# Mutating an antibody Fv against IbaG

The target is acid stress protein IbaG from Betaproteobacteria: MTAEQLRSLIAAGLPCEHLDVSGDGRHWYATVVSPAFEGKRPVQRHQMVYATLGQRLHTDEVHALSMKTLTPAEWRAQAESARG

The starting Fv, with heavy (HC) and light (LC) chains each numbered sequentially: VH: QVQLVQSGAEVKKPGASVKVSCKASGYTFGLNEMNWMRQAPGQGLEWMGWIDEEVGKATYADKFQGRVTFTLDTSISTAYMELSRLRSDDTAVYYCARTAEQKLVGGLPYWGQGTLVTVSS VL: DVVMTQSPLSLPVTLGQPASISCRSSQSLLSDYGFTFLHWYLQKPGQSPQLLIYLVSNRASGVPDRFSGSGSGTDFTLKISRVEAEDVGVYYCMQMLHTPDTFGQGTKLEIK

However plausible, the structures and binding effects described here are predictions, not measurements.

## 1. HC Q102L with LC L97Q

HC Q102 in CDR-H3 grazes target Y50, A64, L65 and S66, while the LC L97 backbone hydrogen-bonds to target Q44. How does this pair compare with the start, our first reference?

Result: Computed binding is about the same, and neither mutation is kept. HC L102 rests against target A64. LC Q97 retains the backbone bond, which needs no particular side chain.

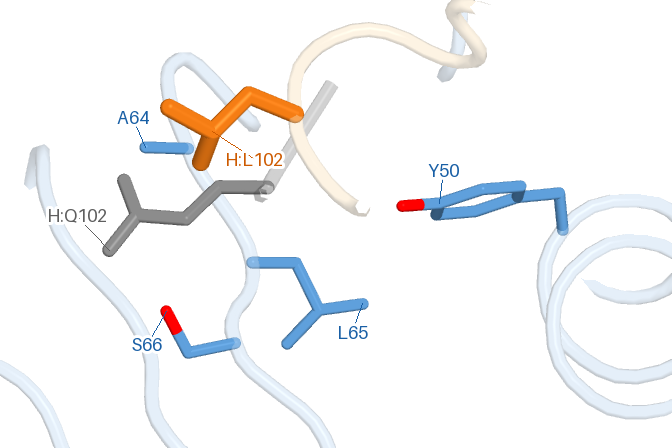
HC Q102L beside target Y50, A64, L65 and S66, with the old side chain gray, the new orange and target residues blue. Throughout, dashed lines are the polar contacts of just the one model drawn; a bond that most other predictions lack is treated as absent in the text.

## 2. HC D52I

HC D52 in CDR-H2 only brushes target P42. What does a hydrophobic replacement do?

Result: It is predicted to be tolerated, but the reference stays. Isoleucine meets target P42, perhaps offset by HC W50 losing that proline and LC F35 losing target A51.

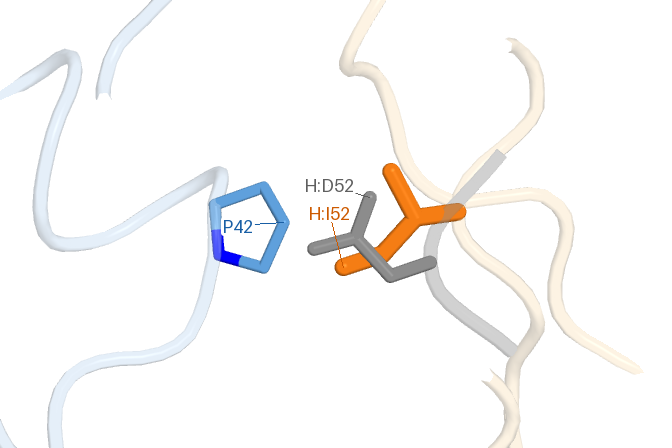
HC D52I beside target P42.

## 3. LC D101G

LC D101 in CDR-L3 forms a salt bridge with target R41. What follows from removing its side chain?

Result: The candidate is predicted to bind worse and is dropped. No reliable pose emerges, but losing the arginine's charge partner is the likely cause.

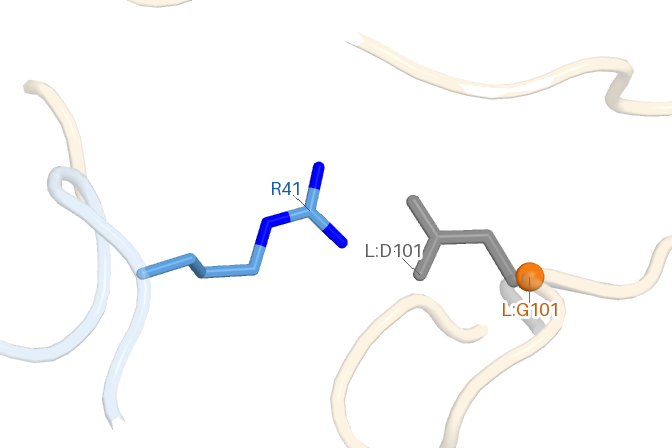
LC D101G near target R41, overlaid on the earlier design's pose.

## 4. HC E33V

HC E33 in CDR-H1 lies against target R41, P42 and V43, salt-bridging the arginine and hydrogen-bonding to the valine's backbone. How does E33V fare?

Result: Computed binding goes down sharply, so glutamate stays. The pose is uncertain, but a short nonpolar side chain can supply neither polar interaction.

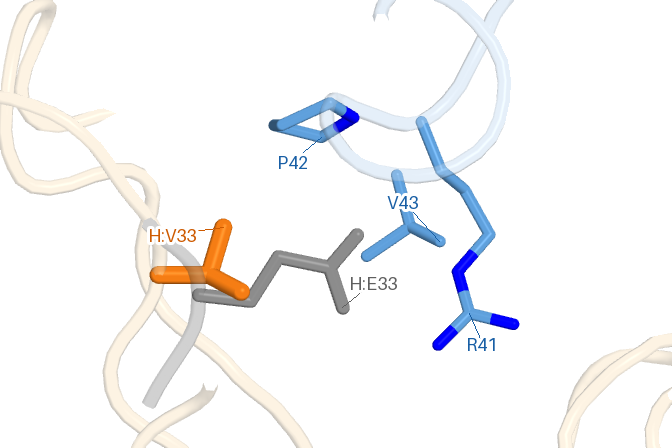
HC E33V beside target R41, P42 and V43.

## 5. HC Q102G

HC Q102 makes only glancing contact with target Y50 and the target strand at A64 to S66. What happens with glycine?

Result: This candidate is predicted to bind better and becomes the reference. The glycine backbone hydrogen-bonds to target Y50 and the backbone of target L65. Since candidate 1 gains nothing with leucine here, small size and flexibility probably let the loop approach.

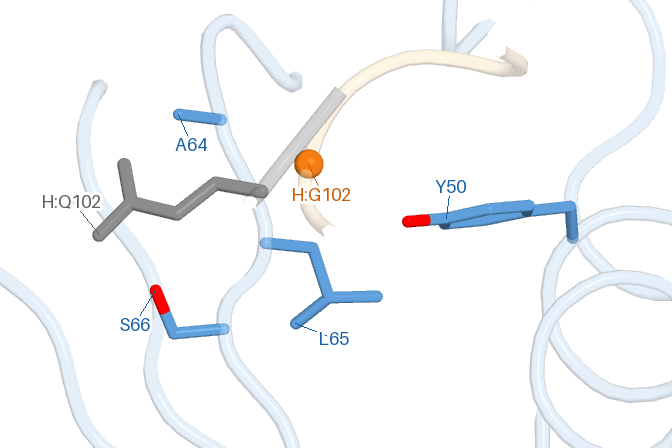
HC Q102G among target Y50, A64, L65 and S66.

## 6. HC E54D

HC E54 in CDR-H2 touches target K68 and L70, salt-bridges that lysine and hydrogen-bonds to target Q78. Does shortening the acid matter?

Result: The mutation is predicted to boost binding and is carried forward. Aspartate keeps both polar interactions but leaves target L70. HC D52 settles against target P42, while HC E33 loses its packing against target R41. A shorter side chain may cost less flexibility to hold in place.

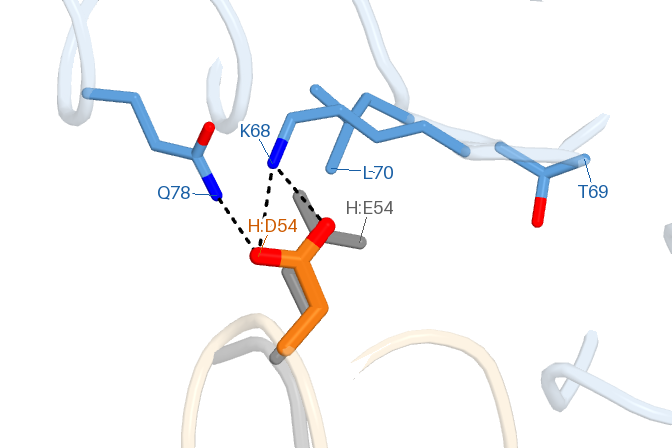
HC E54D with target K68, T69, L70 and Q78.

## 7. HC L104D

HC L104 in CDR-H3 leans on target Y50 and L57. What does a charge do here?

Result: Computed binding hardly moves, and leucine stays. Aspartate finds no steady partner, and the backbone bonds to target L65 and Q44 disappear. New contacts from HC L31 to target M67 and HC N32 to target P42 and V43 may compensate.

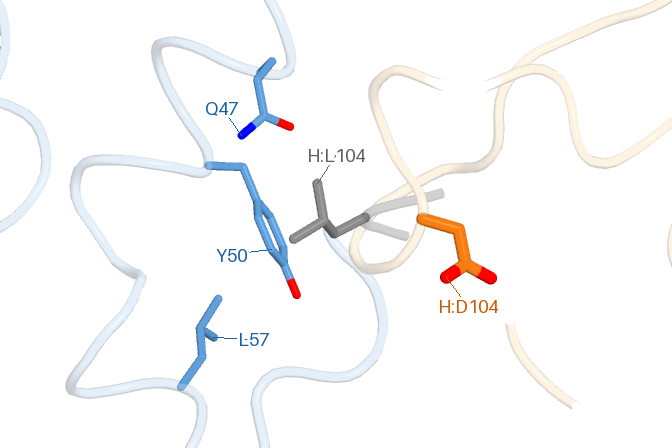
HC L104D near target Q47, Y50 and L57.

## 8. LC M96Q

LC M96 in CDR-L3 skims target R41, V43 and Q44. How does glutamine compare?

Result: The candidate is about as likely to bind, by the model, and is not kept. Glutamine contacts target V43 and its backbone bonds to target Q44, possibly balanced by HC D52 losing target P42.

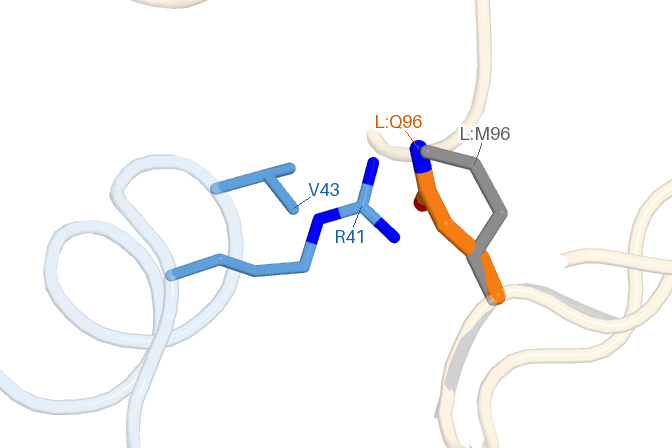
LC M96Q beside target R41 and V43.

## 9. HC N35F/E101R

HC N35 in CDR-H1 hydrogen-bonds to target R41, and HC E101 in CDR-H3 to target S66. What do a ring and a charge reversal bring?

Result: Together they are predicted to be severely damaging and are discarded. The complex cannot be modelled confidently. Crowding near target R41 or the reversed charge could be responsible, but neither is tested alone.

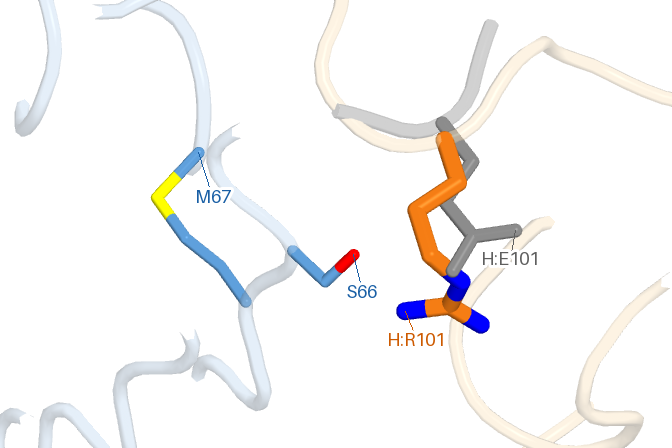
HC E101R near target S66 and M67.

## 10. HC D52K

HC D52 now sits against target P42. What does lysine do there?

Result: It is predicted to diminish binding greatly and is rejected. Lysine still touches the proline but lies near target R45, and HC D54 loses its bonds to target K68 and Q78. With neutral isoleucine tolerated earlier, charge repulsion is the likely explanation.

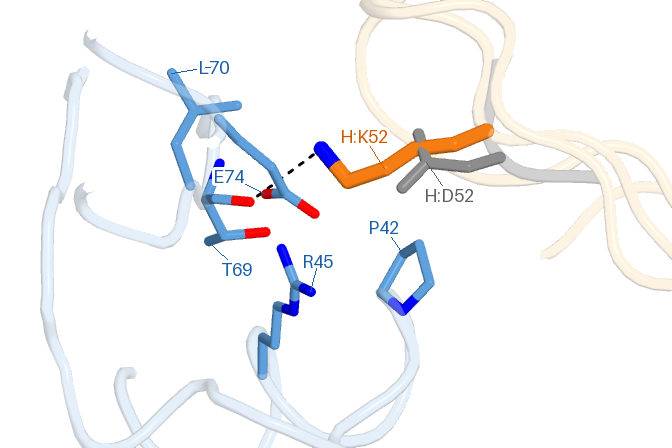
HC D52K among target P42, R45, T69, L70 and E74.

## 11. HC D54E/V105D

HC D54 bonds to target K68 and Q78, while HC V105 in CDR-H3 grazes target Q47. What comes of lengthening one acid and adding another?

Result: Computed binding goes down, leaving the reference unchanged. Glutamate regains target L70, HC D52 loses target P42, and HC D105 has no stable contact. Undoing candidate 6 probably contributes, and the share of V105D is unknown.

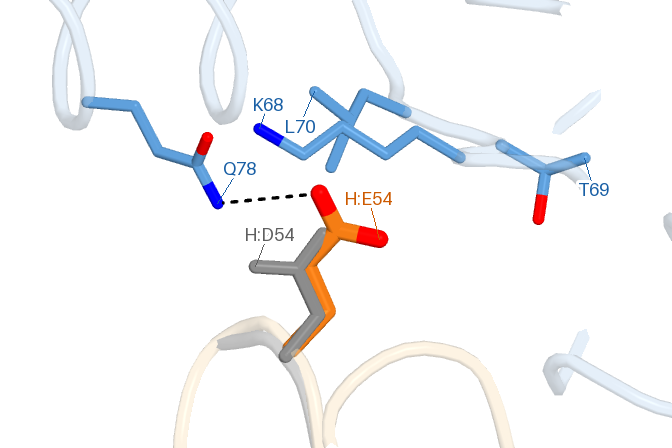
HC D54E with target K68, T69, L70 and Q78.

## 12. LC L55N

LC L55 in CDR-L2 just reaches target Q47. Does an amide change things?

Result: The mutation is predicted to be neutral and is left out. Asparagine hydrogen-bonds to target Q47, but LC F35 loses target A51, perhaps an even trade.

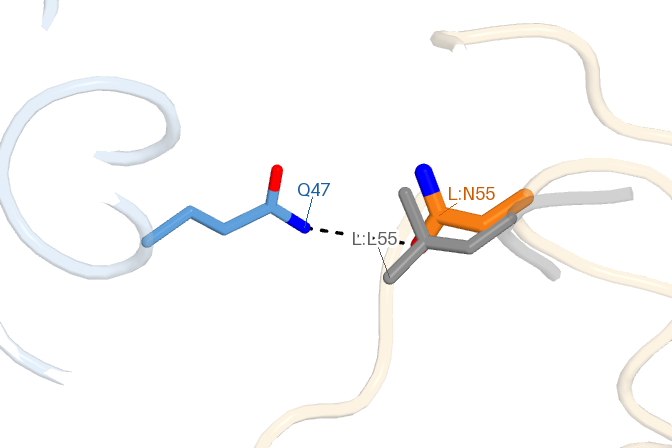
LC L55N beside target Q47.

## 13. HC L31F

HC L31 in CDR-H1 touches target K68, and its backbone bonds to target H46. How does a larger side chain fare?

Result: Predicted binding is similar, so leucine remains. The ring keeps those contacts and adds target Y29, S66 and M67. The contacts do not explain the absence of a gain.

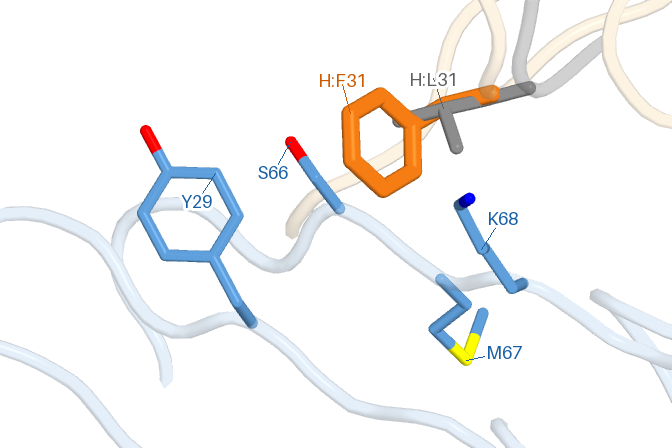
HC L31F among target Y29, S66, M67 and K68.

## 14. HC T28I/A100G

HC T28 in CDR-H1 has no steady target contact, and HC A100 in CDR-H3 brushes target H46. What does changing both do?

Result: The pair is predicted to be advantageous and joins the reference. HC I28 only grazes target Y29 and S66, and HC G100 has no lasting contact. HC N32, however, now engages target P42, V43 and H46, while hydrogen bonds from HC E101 and K103 lapse. The benefit seems indirect, and neither mutation can take sole credit.

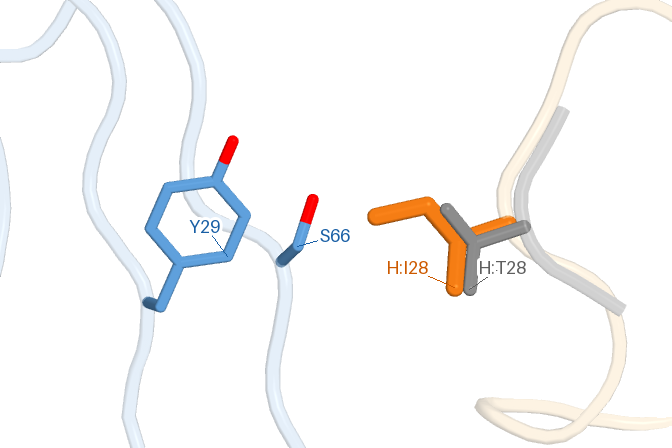
HC T28I near target Y29 and S66.

## 15. HC E33Y

HC E33 still pairs with target R41, touches target P42 and bonds to the backbone of target V43. What happens with tyrosine?

Result: The candidate is far less likely to bind, by the model, and is dropped without a dependable pose. Taken with E33V, this suggests the site needs the carboxylate.

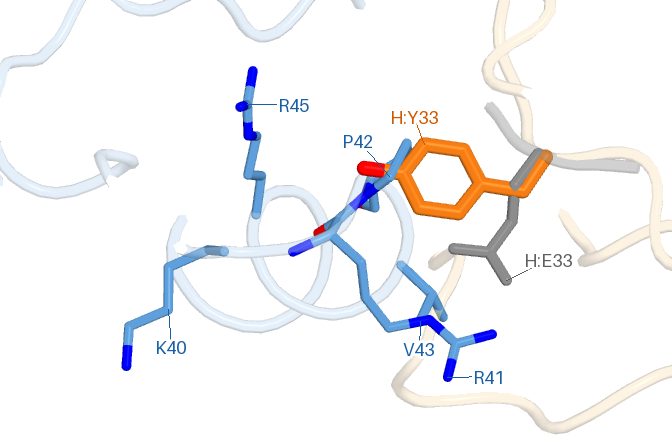
HC E33Y near target K40, R41, P42, V43 and R45, overlaid on the earlier design's pose.

## 16. LC F37N

LC F37 in CDR-L1 rests against target Q44 and Q47. What follows from trading its ring for an amide?

Result: Computed binding goes up, making this the reference. Asparagine hydrogen-bonds to target Q47, as does LC Y33, which also meets target Q44. HC K103 gains a bond to the backbone of target T59. These glutamines appear to suit a small polar partner better than a ring.

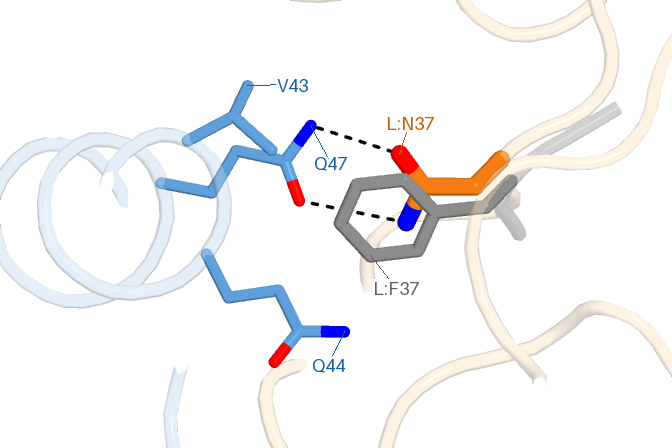
LC F37N beside target V43, Q44 and Q47.

## 17. HC G106F with LC D101I

HC G106 in CDR-H3 lightly touches target Q47, and LC D101 salt-bridges target R41. How do hydrophobic replacements compare?

Result: The candidate is predicted to bind far worse and is discarded. Phenylalanine contacts target Q47 and L57. Isoleucine touches target R41, which loses that salt bridge and its hydrogen bond with HC N35. Candidate 3 points to the missing acid as a cause, though G106F may contribute.

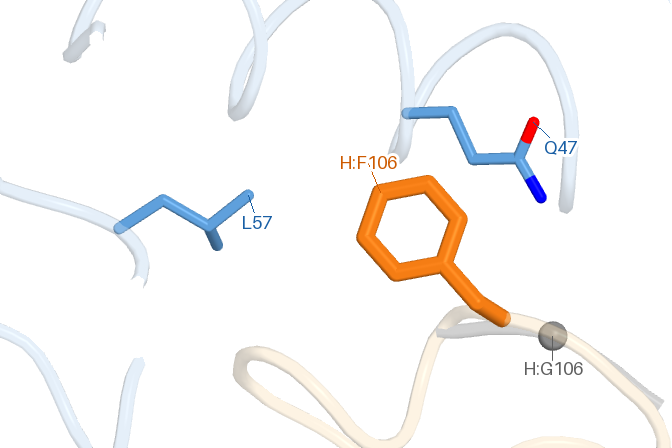
HC G106F beside target Q47 and L57.

## What the predictions favor

Candidate 16 ranks best overall and is predicted to bind far better than the start. It carries HC T28I/E54D/A100G/Q102G and LC F37N.

Its sequence: VH: QVQLVQSGAEVKKPGASVKVSCKASGYIFGLNEMNWMRQAPGQGLEWMGWIDEDVGKATYADKFQGRVTFTLDTSISTAYMELSRLRSDDTAVYYCARTGEGKLVGGLPYWGQGTLVTVSS VL: DVVMTQSPLSLPVTLGQPASISCRSSQSLLSDYGFTNLHWYLQKPGQSPQLLIYLVSNRASGVPDRFSGSGSGTDFTLKISRVEAEDVGVYYCMQMLHTPDTFGQGTKLEIK

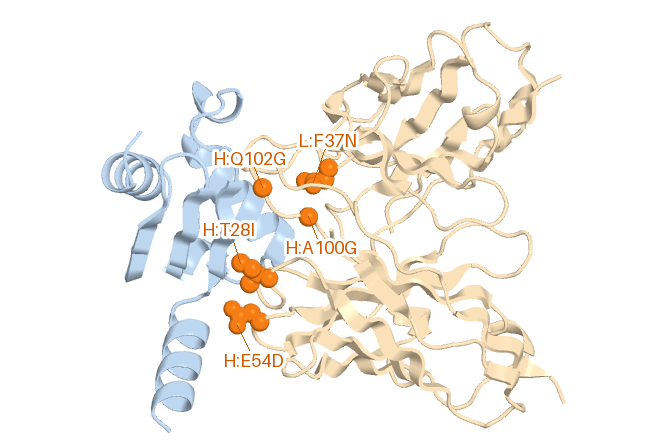
The final complex, with the target pale blue, the binder pale orange and side chains differing from the start as orange spheres.

Above all, the predictions favor polar partners around target R41: acids at HC 33 and LC 101, supported by HC N35, with HC W50 lying alongside. They also favor aspartate at HC 54 facing target K68, glycine at HC 102 near target Y50, and asparagine at LC 37 for target Q47. HC I28 and G100 are supported only as a pair.

LC Y33, LC F35 and HC V105 cover the target helix around Q47, but extra hydrophobic contact at HC 31 or 52 brings no predicted gain. The changes to avoid are removing the acids that face target R41 and placing a positive charge at HC 52, next to target R45.